# Recognition of a stress-response A/B barrel protein by a nanobody

The target is a stress-response A/B barrel domain-containing protein from Agaricomycete fungi, and the sequence shown may be just one domain of it.

Target sequence: MSTTSADPAISRFLGFKFKEGTTDEQKANAVKGLFKLYEDLARYVNQGPVGGKSLAQGPSRRFDYMFTVEFKNAAARDAFSASPEHEGGKTRLAPIVEDVLAYDYVKEEYGF

Starting nanobody: EVQLVESGGGLVQAGGSLRLSCVASGIIVSLETLAWYRQPPGNERDWVATIANSVIVYADSVKGRFTVSRDNAKNTLYLQMNSLEPEDTATYYCWDDDRLIWGQGTLVTVSS

Predicted structure:
């Protein structure tokens, strides 16, 4: 059984895979840019980004970096997503990113 | 595979109107954060508008003249452009902000 508030916080799980040949400097700058984006838009955010480099190794692994974020509510998540700051950060990632995962959910408490 | 295909561009006189379409496959338009960008000849791509769920934000230069909408049955994002000016001349691109994917673009030319 889960419980939810009338206007619950929204959790987001992010995963990134960089294109072959992306340098360590490019990856570091991308992660730095992600943190700067969330700092600039902190008014919409409760927590995060929290995460780091995947411990899973090998070429068959889907993602290199993973992060979690929590938005204040659905309206805050949408305002974050539609902001001009968010768009600028995302378009700069496209040339070096092979794959992105972003899933939003409401945290549930399972009581066991 | 995710694809975004723009259409509806062409030559139009100043003061005229055009409606651009972005037909999507591999995604559900109503679930994605989507945006319109434009690239004037010889310039960088400029952000035009973003839609995230029910939130739509426009660049100041197009506010009041351009309108973003969706047709979920056709899985299509629209950009209605009214009161066109020569400065609106550009290749217009559809952008999926969640997947970091561009469409191929459609050229709009506004003659004086």

The site on the target is mostly helical. It runs from Arg77 to Ala94, with Arg43 and Tyr44 nearby, and extends to Val97 in a loop and Val100 in a strand. Numbering is sequential along each chain and follows no antibody scheme.

Every structure and binding effect described here is predicted by computation, not measured. All mutations are in the nanobody, and each mutant is compared with the reference, the best design up to that point, beginning with the starting nanobody.

## CDR2 and CDR3 along the helical face

The first mutant combines p.Ala52Gly with p.Leu100Pro and ranks far worse. In the reference, Ala52 of CDR2 rests against target Asp78, Ser81 and Ala82, while Leu100 of CDR3 covers a largely nonpolar patch formed by target Lys90, Ala94, Val97 and Val100. The mutant has no reliable binding geometry. Both mutations remove hydrophobic surface and alter backbone flexibility, so either could be responsible.

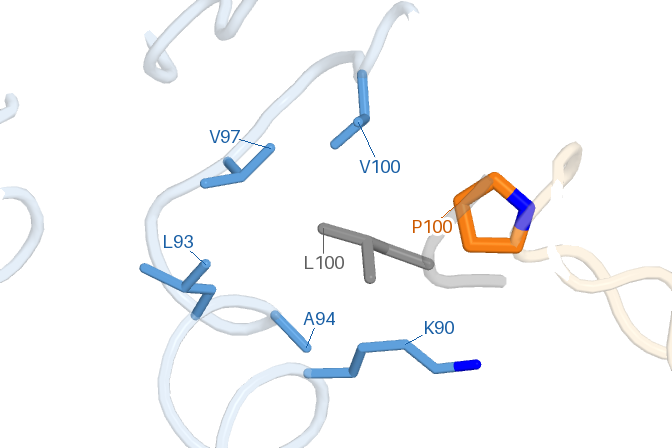
The p.Leu100Pro mutation near target Lys90, Ala94, Val97 and Val100, with the old side chain gray, the new one orange and target residues blue. Each close-up shows one of several predicted models, with close polar atoms joined by dashes; a bond that most other predictions lack is treated as absent in the text.

Together, p.Thr50Ser, p.Val55Leu and p.Asp97Phe are predicted to destabilize the complex greatly. In CDR2, Thr50 hydrogen-bonds to target Glu87, and Val55 touches target Asp78 and Ala82. In CDR3, Asp97 forms a salt bridge with target Lys90 and a hydrogen bond with target His86. A phenyl ring can make neither bond and may crowd this polar spot, but the mutant's placement is too uncertain to confirm that.

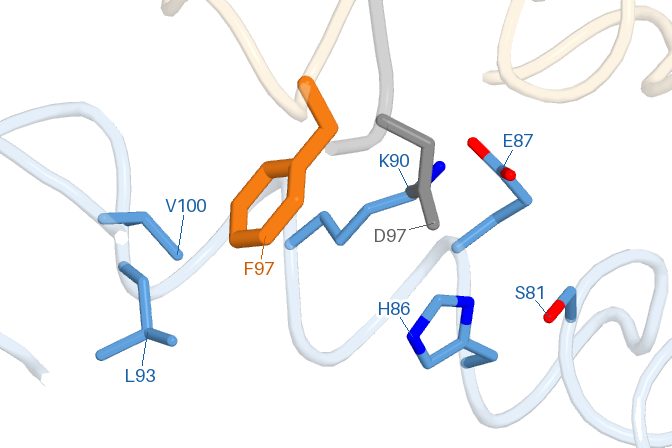
The p.Asp97Phe mutation among target His86, Glu87 and Lys90.

A mutant carrying p.Ala35Pro, p.Thr50Trp and p.Leu100Met also ranks far worse. Ala35 of CDR1 only grazes target Glu87, but Thr50 fits against both that glutamate and target Ala82. No dependable complex emerges. Tryptophan may be too large for the threonine's space, and proline may disturb the nanobody's own backbone.

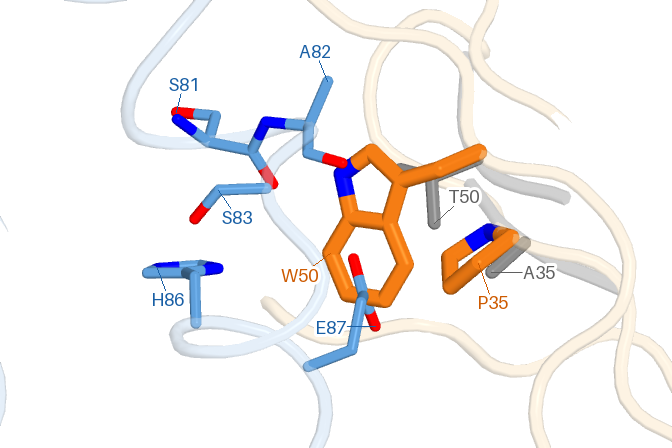
The p.Thr50Trp and p.Ala35Pro mutations, superimposed on the reference pose, near target Ala82, His86 and Glu87.

Pairing p.Asn53Ser with p.Leu100Gln brings a large predicted destabilization. Asn53 of CDR2 hydrogen-bonds to target Asp78, which a shorter serine might not reach. Glutamine would bring a polar amide to the nonpolar patch that Leu100 covers. Both explanations are inferences, since the mutant cannot be positioned with confidence.

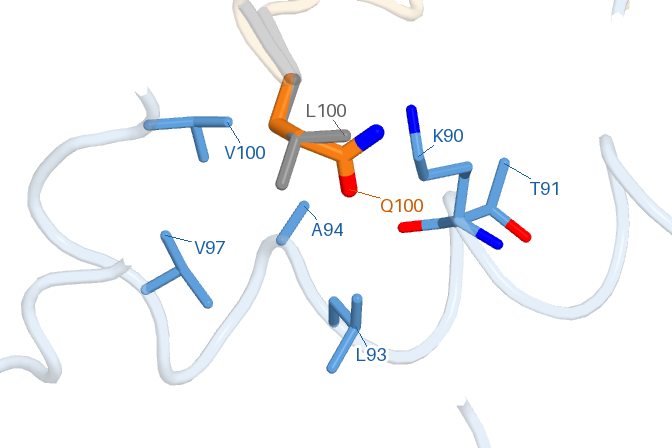
The p.Leu100Gln mutation, superimposed on the reference pose, beside target Lys90, Ala94, Val97 and Val100.

With p.Asp97Pro and p.Leu100Thr, the design ranks far below the reference, and its binding mode is unresolved. Asp97 holds target Lys90 through a backbone hydrogen bond as well as the salt bridge. Proline has no charge and constrains the backbone, while threonine offers the neighboring patch less hydrocarbon than leucine does.

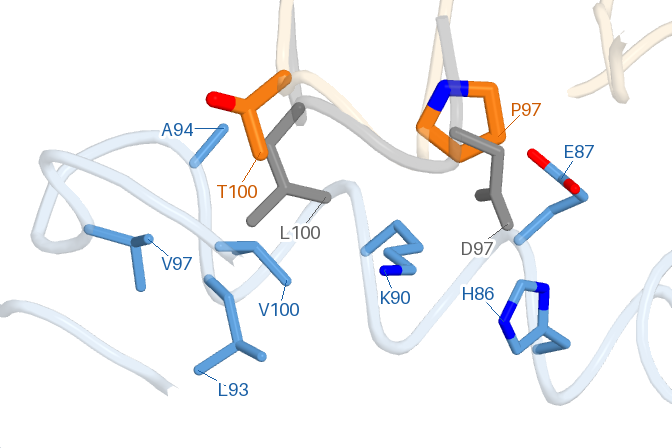
The p.Asp97Pro and p.Leu100Thr mutations facing target His86, Glu87, Lys90, Ala94 and Val100.

The conservative pair p.Thr33Ser and p.Leu100Val is predicted to destabilize the complex severely. In the reference, Thr33 of CDR1 touches target Ser81, and Leu100 reaches across to target Val97 and Val100. Each replacement is just one carbon smaller, yet no convincing arrangement remains. Valine keeps the hydrophobic character, so reach may matter too, although the serine's share is unknown.

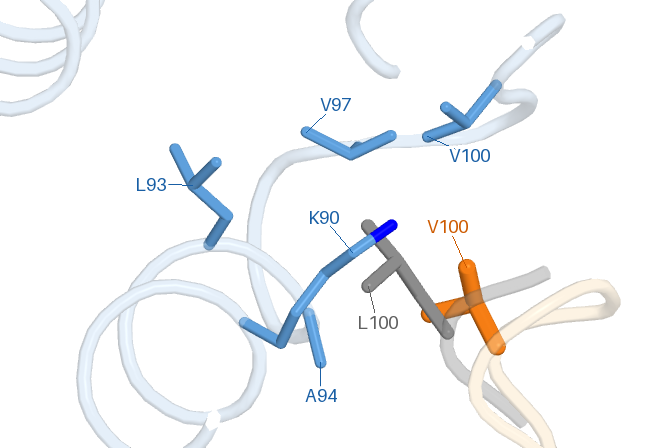
The p.Leu100Val mutation opposite target Lys90, Ala94, Val97 and Val100.

## CDR3 around target Lys90

The mutant with p.Trp95Ser and p.Asp98Val ranks far worse. Trp95 lays its broad indole ring against target Lys90, Thr91 and Ala94, whereas Asp98 merely brushes target Val100. The mutant's orientation is uncertain, but losing the ring is the likelier cause, since serine can replace little of that surface.

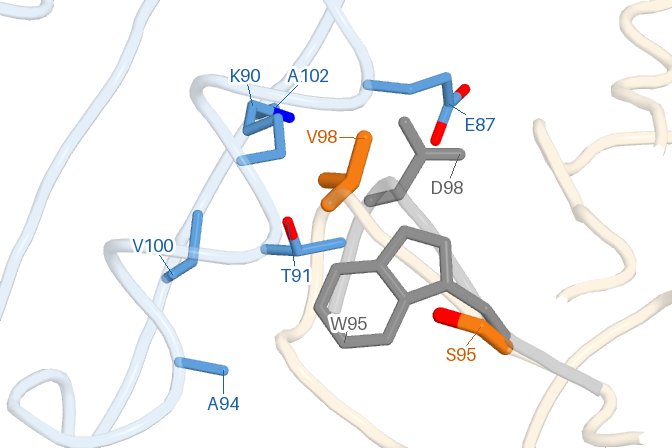
The p.Trp95Ser and p.Asp98Val mutations, superimposed on the reference pose, near target Lys90, Thr91, Ala94 and Val100.

Combining p.Asp97Ser with p.Leu100Phe is predicted to stabilize the complex, and this mutant becomes the reference. Asp97 paired with target Lys90, but it also placed a negative charge near target Glu87. Ser97 gives up the salt bridge and the bond to target His86, keeps the backbone bond to Lys90, and hydrogen-bonds to Glu87. Phe100 meets the same target residues as leucine did, with a larger, flatter side chain.

Relief of repulsion and fuller coverage of the patch may both contribute. The gain comes even though Thr33 loses contact with target Ser81, and Trp95 with target Lys90.

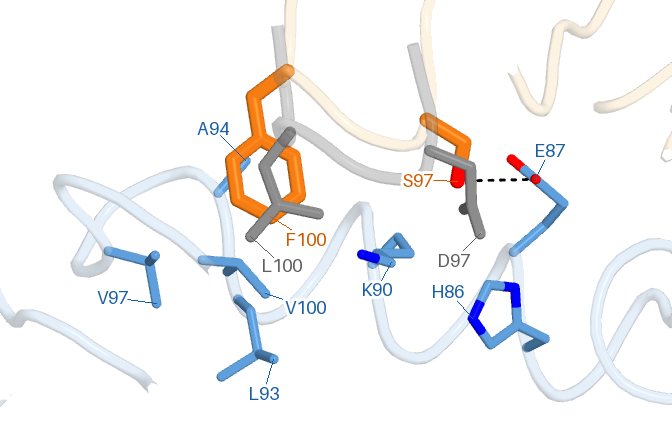
The p.Leu100Phe and p.Asp97Ser mutations with target His86, Glu87, Lys90, Ala94, Val97 and Val100.

## Side-chain volume in CDR2 and CDR3

Introducing p.Ala52Ile and p.Asp98Asn makes the design rank worse. In this reference, Ala52 lies against target Ser81 and Ala82. Ile52 touches Asp78 and Ser81 instead, and Val55 also loses target Ala82, suggesting that the branched side chain pushes CDR2 out of register. Asn98 makes no lasting contact, where aspartate only skimmed target Lys90.

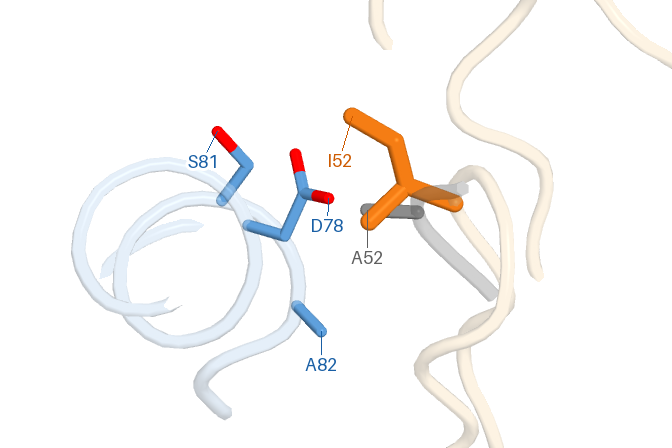
The p.Ala52Ile mutation beside target Asp78, Ser81 and Ala82.

The next mutant, p.Ser97Tyr with p.Phe100Trp, ranks far worse and has no trustworthy binding geometry. Ser97 bonds to target Glu87 and Lys90 with very little bulk, and Phe100 already spans the nonpolar patch. Enlarging both may overfill this part of the interface, though neither mutation is tested alone.

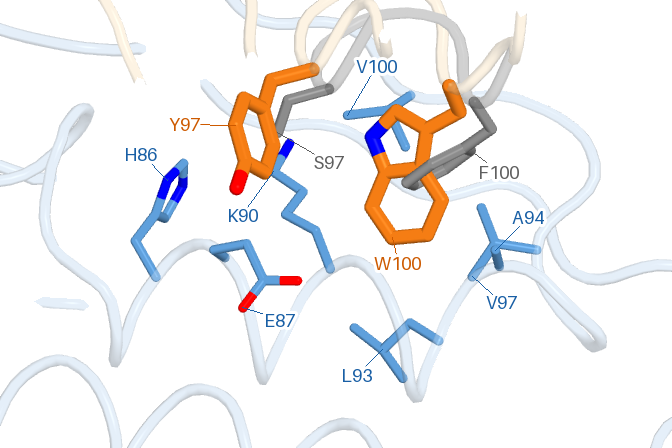
The p.Phe100Trp and p.Ser97Tyr mutations near target Glu87, Lys90, Ala94, Val97 and Val100.

## CDR2 between target Tyr44 and Asp78

The combination of p.Leu31Phe, p.Ser54Thr and p.Val57Lys ranks better, and all three are carried forward. Binder positions 31 and 54 have no persistent target contact before or after. Val57 touched only target Ala82, whereas Lys57 extends along Ala79 and Ala82 and hydrogen-bonds to target Tyr44 and Ser83.

Lysine's long hydrocarbon stem and terminal hydrogen-bond donor plausibly explain the gain, although indirect effects of the other mutations remain possible. The design tolerates the nearby positive charge of target Arg43. It also tolerates losing the hydrogen bond from framework Tyr37 to target Glu87 and the contact between Val55 and target Ala82.

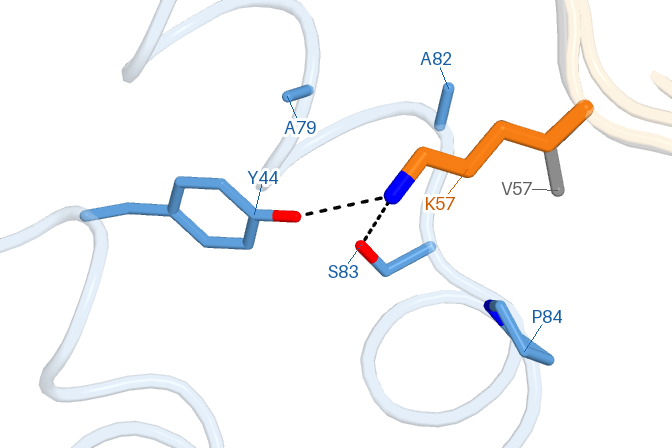
The p.Val57Lys mutation with target Tyr44, Ala79, Ala82 and Ser83.

Applied together, p.Asn53Arg and p.Lys57Leu are predicted to destabilize the complex. Arg53 replaces the hydrogen bond to target Asp78 with a salt bridge, but it lies close to the like-charged target Arg77. Leu57 keeps only the contact with target Ala82 and loses the lysine's hydrogen bonds. Elsewhere, Val55 regains target Ala82 and Phe100 reaches target Leu93, while framework Trp47 loses target Glu87. The new salt bridge apparently cannot offset the costs.

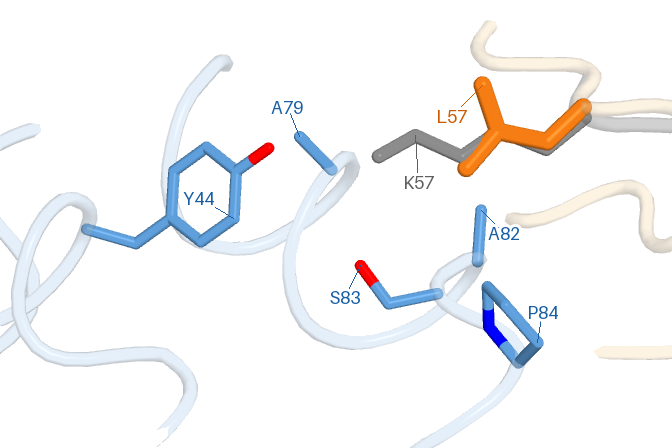
The p.Lys57Leu mutation with target Tyr44, Ala79, Ala82 and Ser83.

The mutant bearing p.Asn53Glu and p.Asp98Glu ranks far worse. Glu53 mirrors the arginine's problem: it forms a salt bridge with target Arg77 but brings like charge close to target Asp78. Glu98 makes only glancing contact with target Val100. Thr54 and Tyr37 gain hydrogen bonds to target Asp78 and Glu87, respectively, but Lys57 loses target Ala79 and Ser83, and Ala52 loses target Ser81. Neutral asparagine may suit this spot because either charge meets a repelling neighbor.

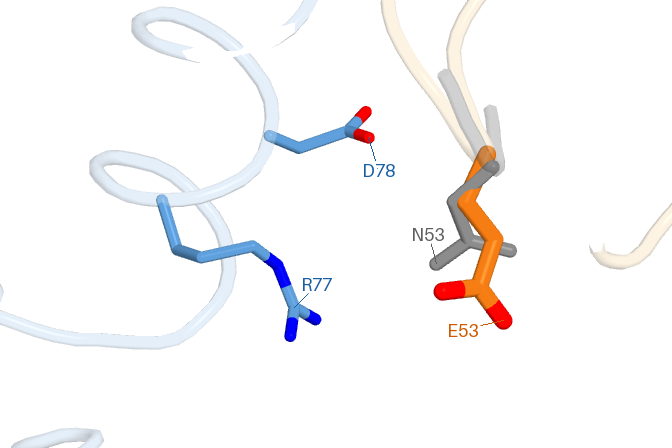
The p.Asn53Glu mutation facing target Arg77 and Asp78.

## Across the three loops and the framework

A large predicted destabilization follows p.Ala52Gln, p.Ser97Ala and p.Phe100Leu, and no credible complex is obtained. Glutamine adds bulk where alanine sits close to target Asp78, Ser81 and Ala82, and Ala97 lacks the hydroxyl that bonds to target Glu87. Leu100 was compatible with the starting complex, so its return alone seems an unlikely explanation.

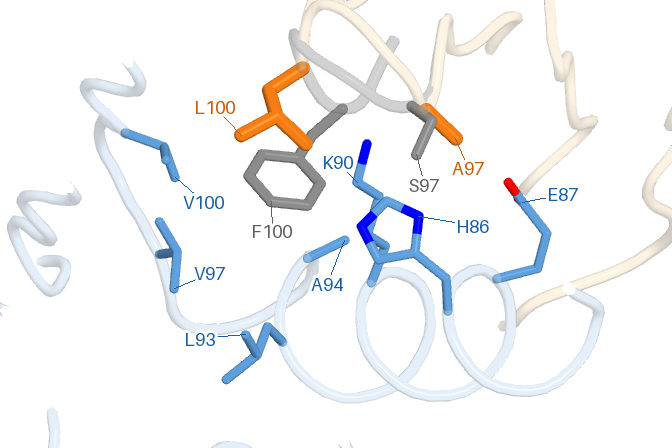
The p.Phe100Leu and p.Ser97Ala mutations near target Glu87, Lys90, Ala94, Val97 and Val100.

In CDR1, p.Val29Ile with p.Glu32Asp is predicted to stabilize the complex, giving a new reference. Neither position keeps steady contact with the target, before or after mutation. Phe100 gains contact with target Leu93, but that also happens in a mutant that ranks worse, so the contacts do not explain the improvement.

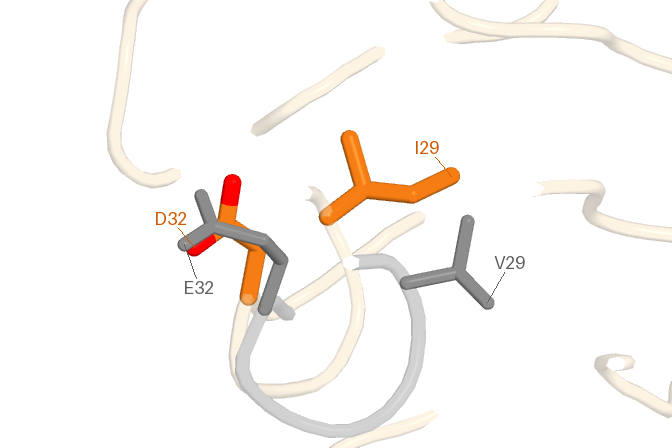
The p.Val29Ile and p.Glu32Asp mutations, with no target residue near enough to be drawn.

With p.Lys57Tyr and p.Trp95Tyr, the design ranks far worse. Tyr57 lies against target Ala82, Ser83 and Pro84 but makes none of the lysine's hydrogen bonds to Tyr44, Ser83 and the Ala79 backbone. In this reference, Trp95 hydrogen-bonds to target Glu87 and contacts Lys90 and Thr91, whereas Tyr95 scarcely reaches Glu87. Tyr37 shifts from target Thr91 to Glu87, and Phe100 loses target Leu93. Both mutated positions give up specific interactions, so both probably contribute.

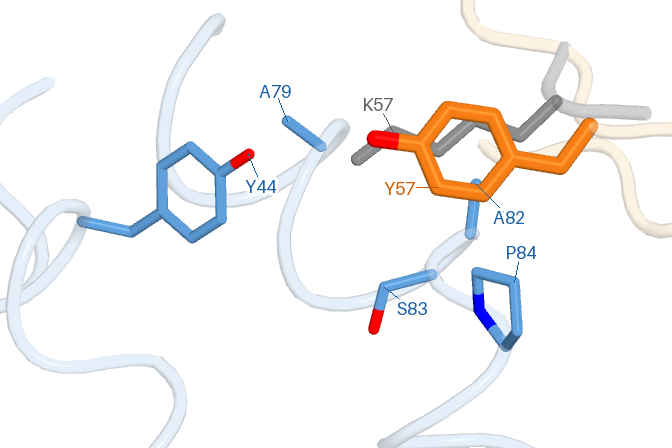
The p.Lys57Tyr mutation with target Tyr44, Ala79, Ala82, Ser83 and Pro84.

## What the target asks of a binder

The best design carries p.Val29Ile, p.Leu31Phe, p.Glu32Asp, p.Ser54Thr, p.Val57Lys, p.Asp97Ser and p.Leu100Phe. It ranks far better than the starting nanobody, and its interface is predicted with moderate confidence.

Final nanobody: EVQLVESGGGLVQAGGSLRLSCVASGIIISFDTLAWYRQPPGNERDWVATIANTVIKYADSVKGRFTVSRDNAKNTLYLQMNSLEPEDTATYYCWDSDRFIWGQGTLVTVSS

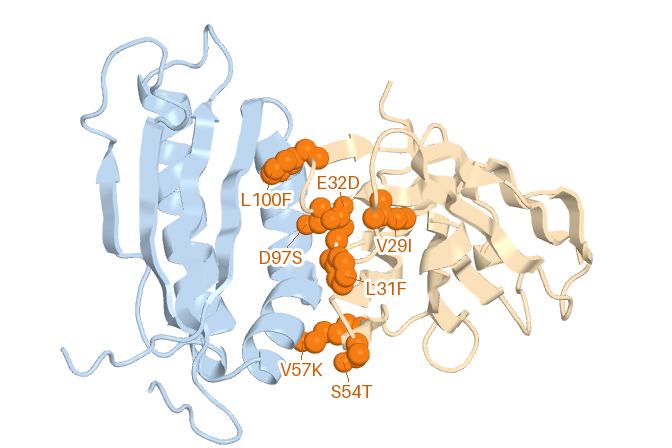
The whole final complex, with the target pale blue, the nanobody pale orange and side chains that differ from the start as orange spheres.

Every mutant combines several mutations, so preferences at single positions are inferences. In CDR3, the predictions favor phenylalanine at position 100, over target Lys90, Leu93, Ala94, Val97 and Val100. They also favor tryptophan at 95, against target Lys90 and Thr91, and a small neutral hydrogen-bond donor at 97, here serine, for target Glu87.

In CDR2, they favor compact Thr50 and Ala52 against the helical face, neutral Asn53 beside target Arg77 and Asp78, and a long donor, Lys57, reaching target Tyr44 and Ser83. The framework completes the surface, with Trp47 against target Pro84 and Glu87, and Tyr37 and Trp102 against target Thr91.

The predictions argue against added bulk at binder positions 50, 52 and 97, either charge at 53, and side chains at 57 that forfeit the lysine's hydrogen bonds. They also disfavor a smaller residue at 95, short or polar residues or tryptophan at 100, and proline at 35, 97 or 100.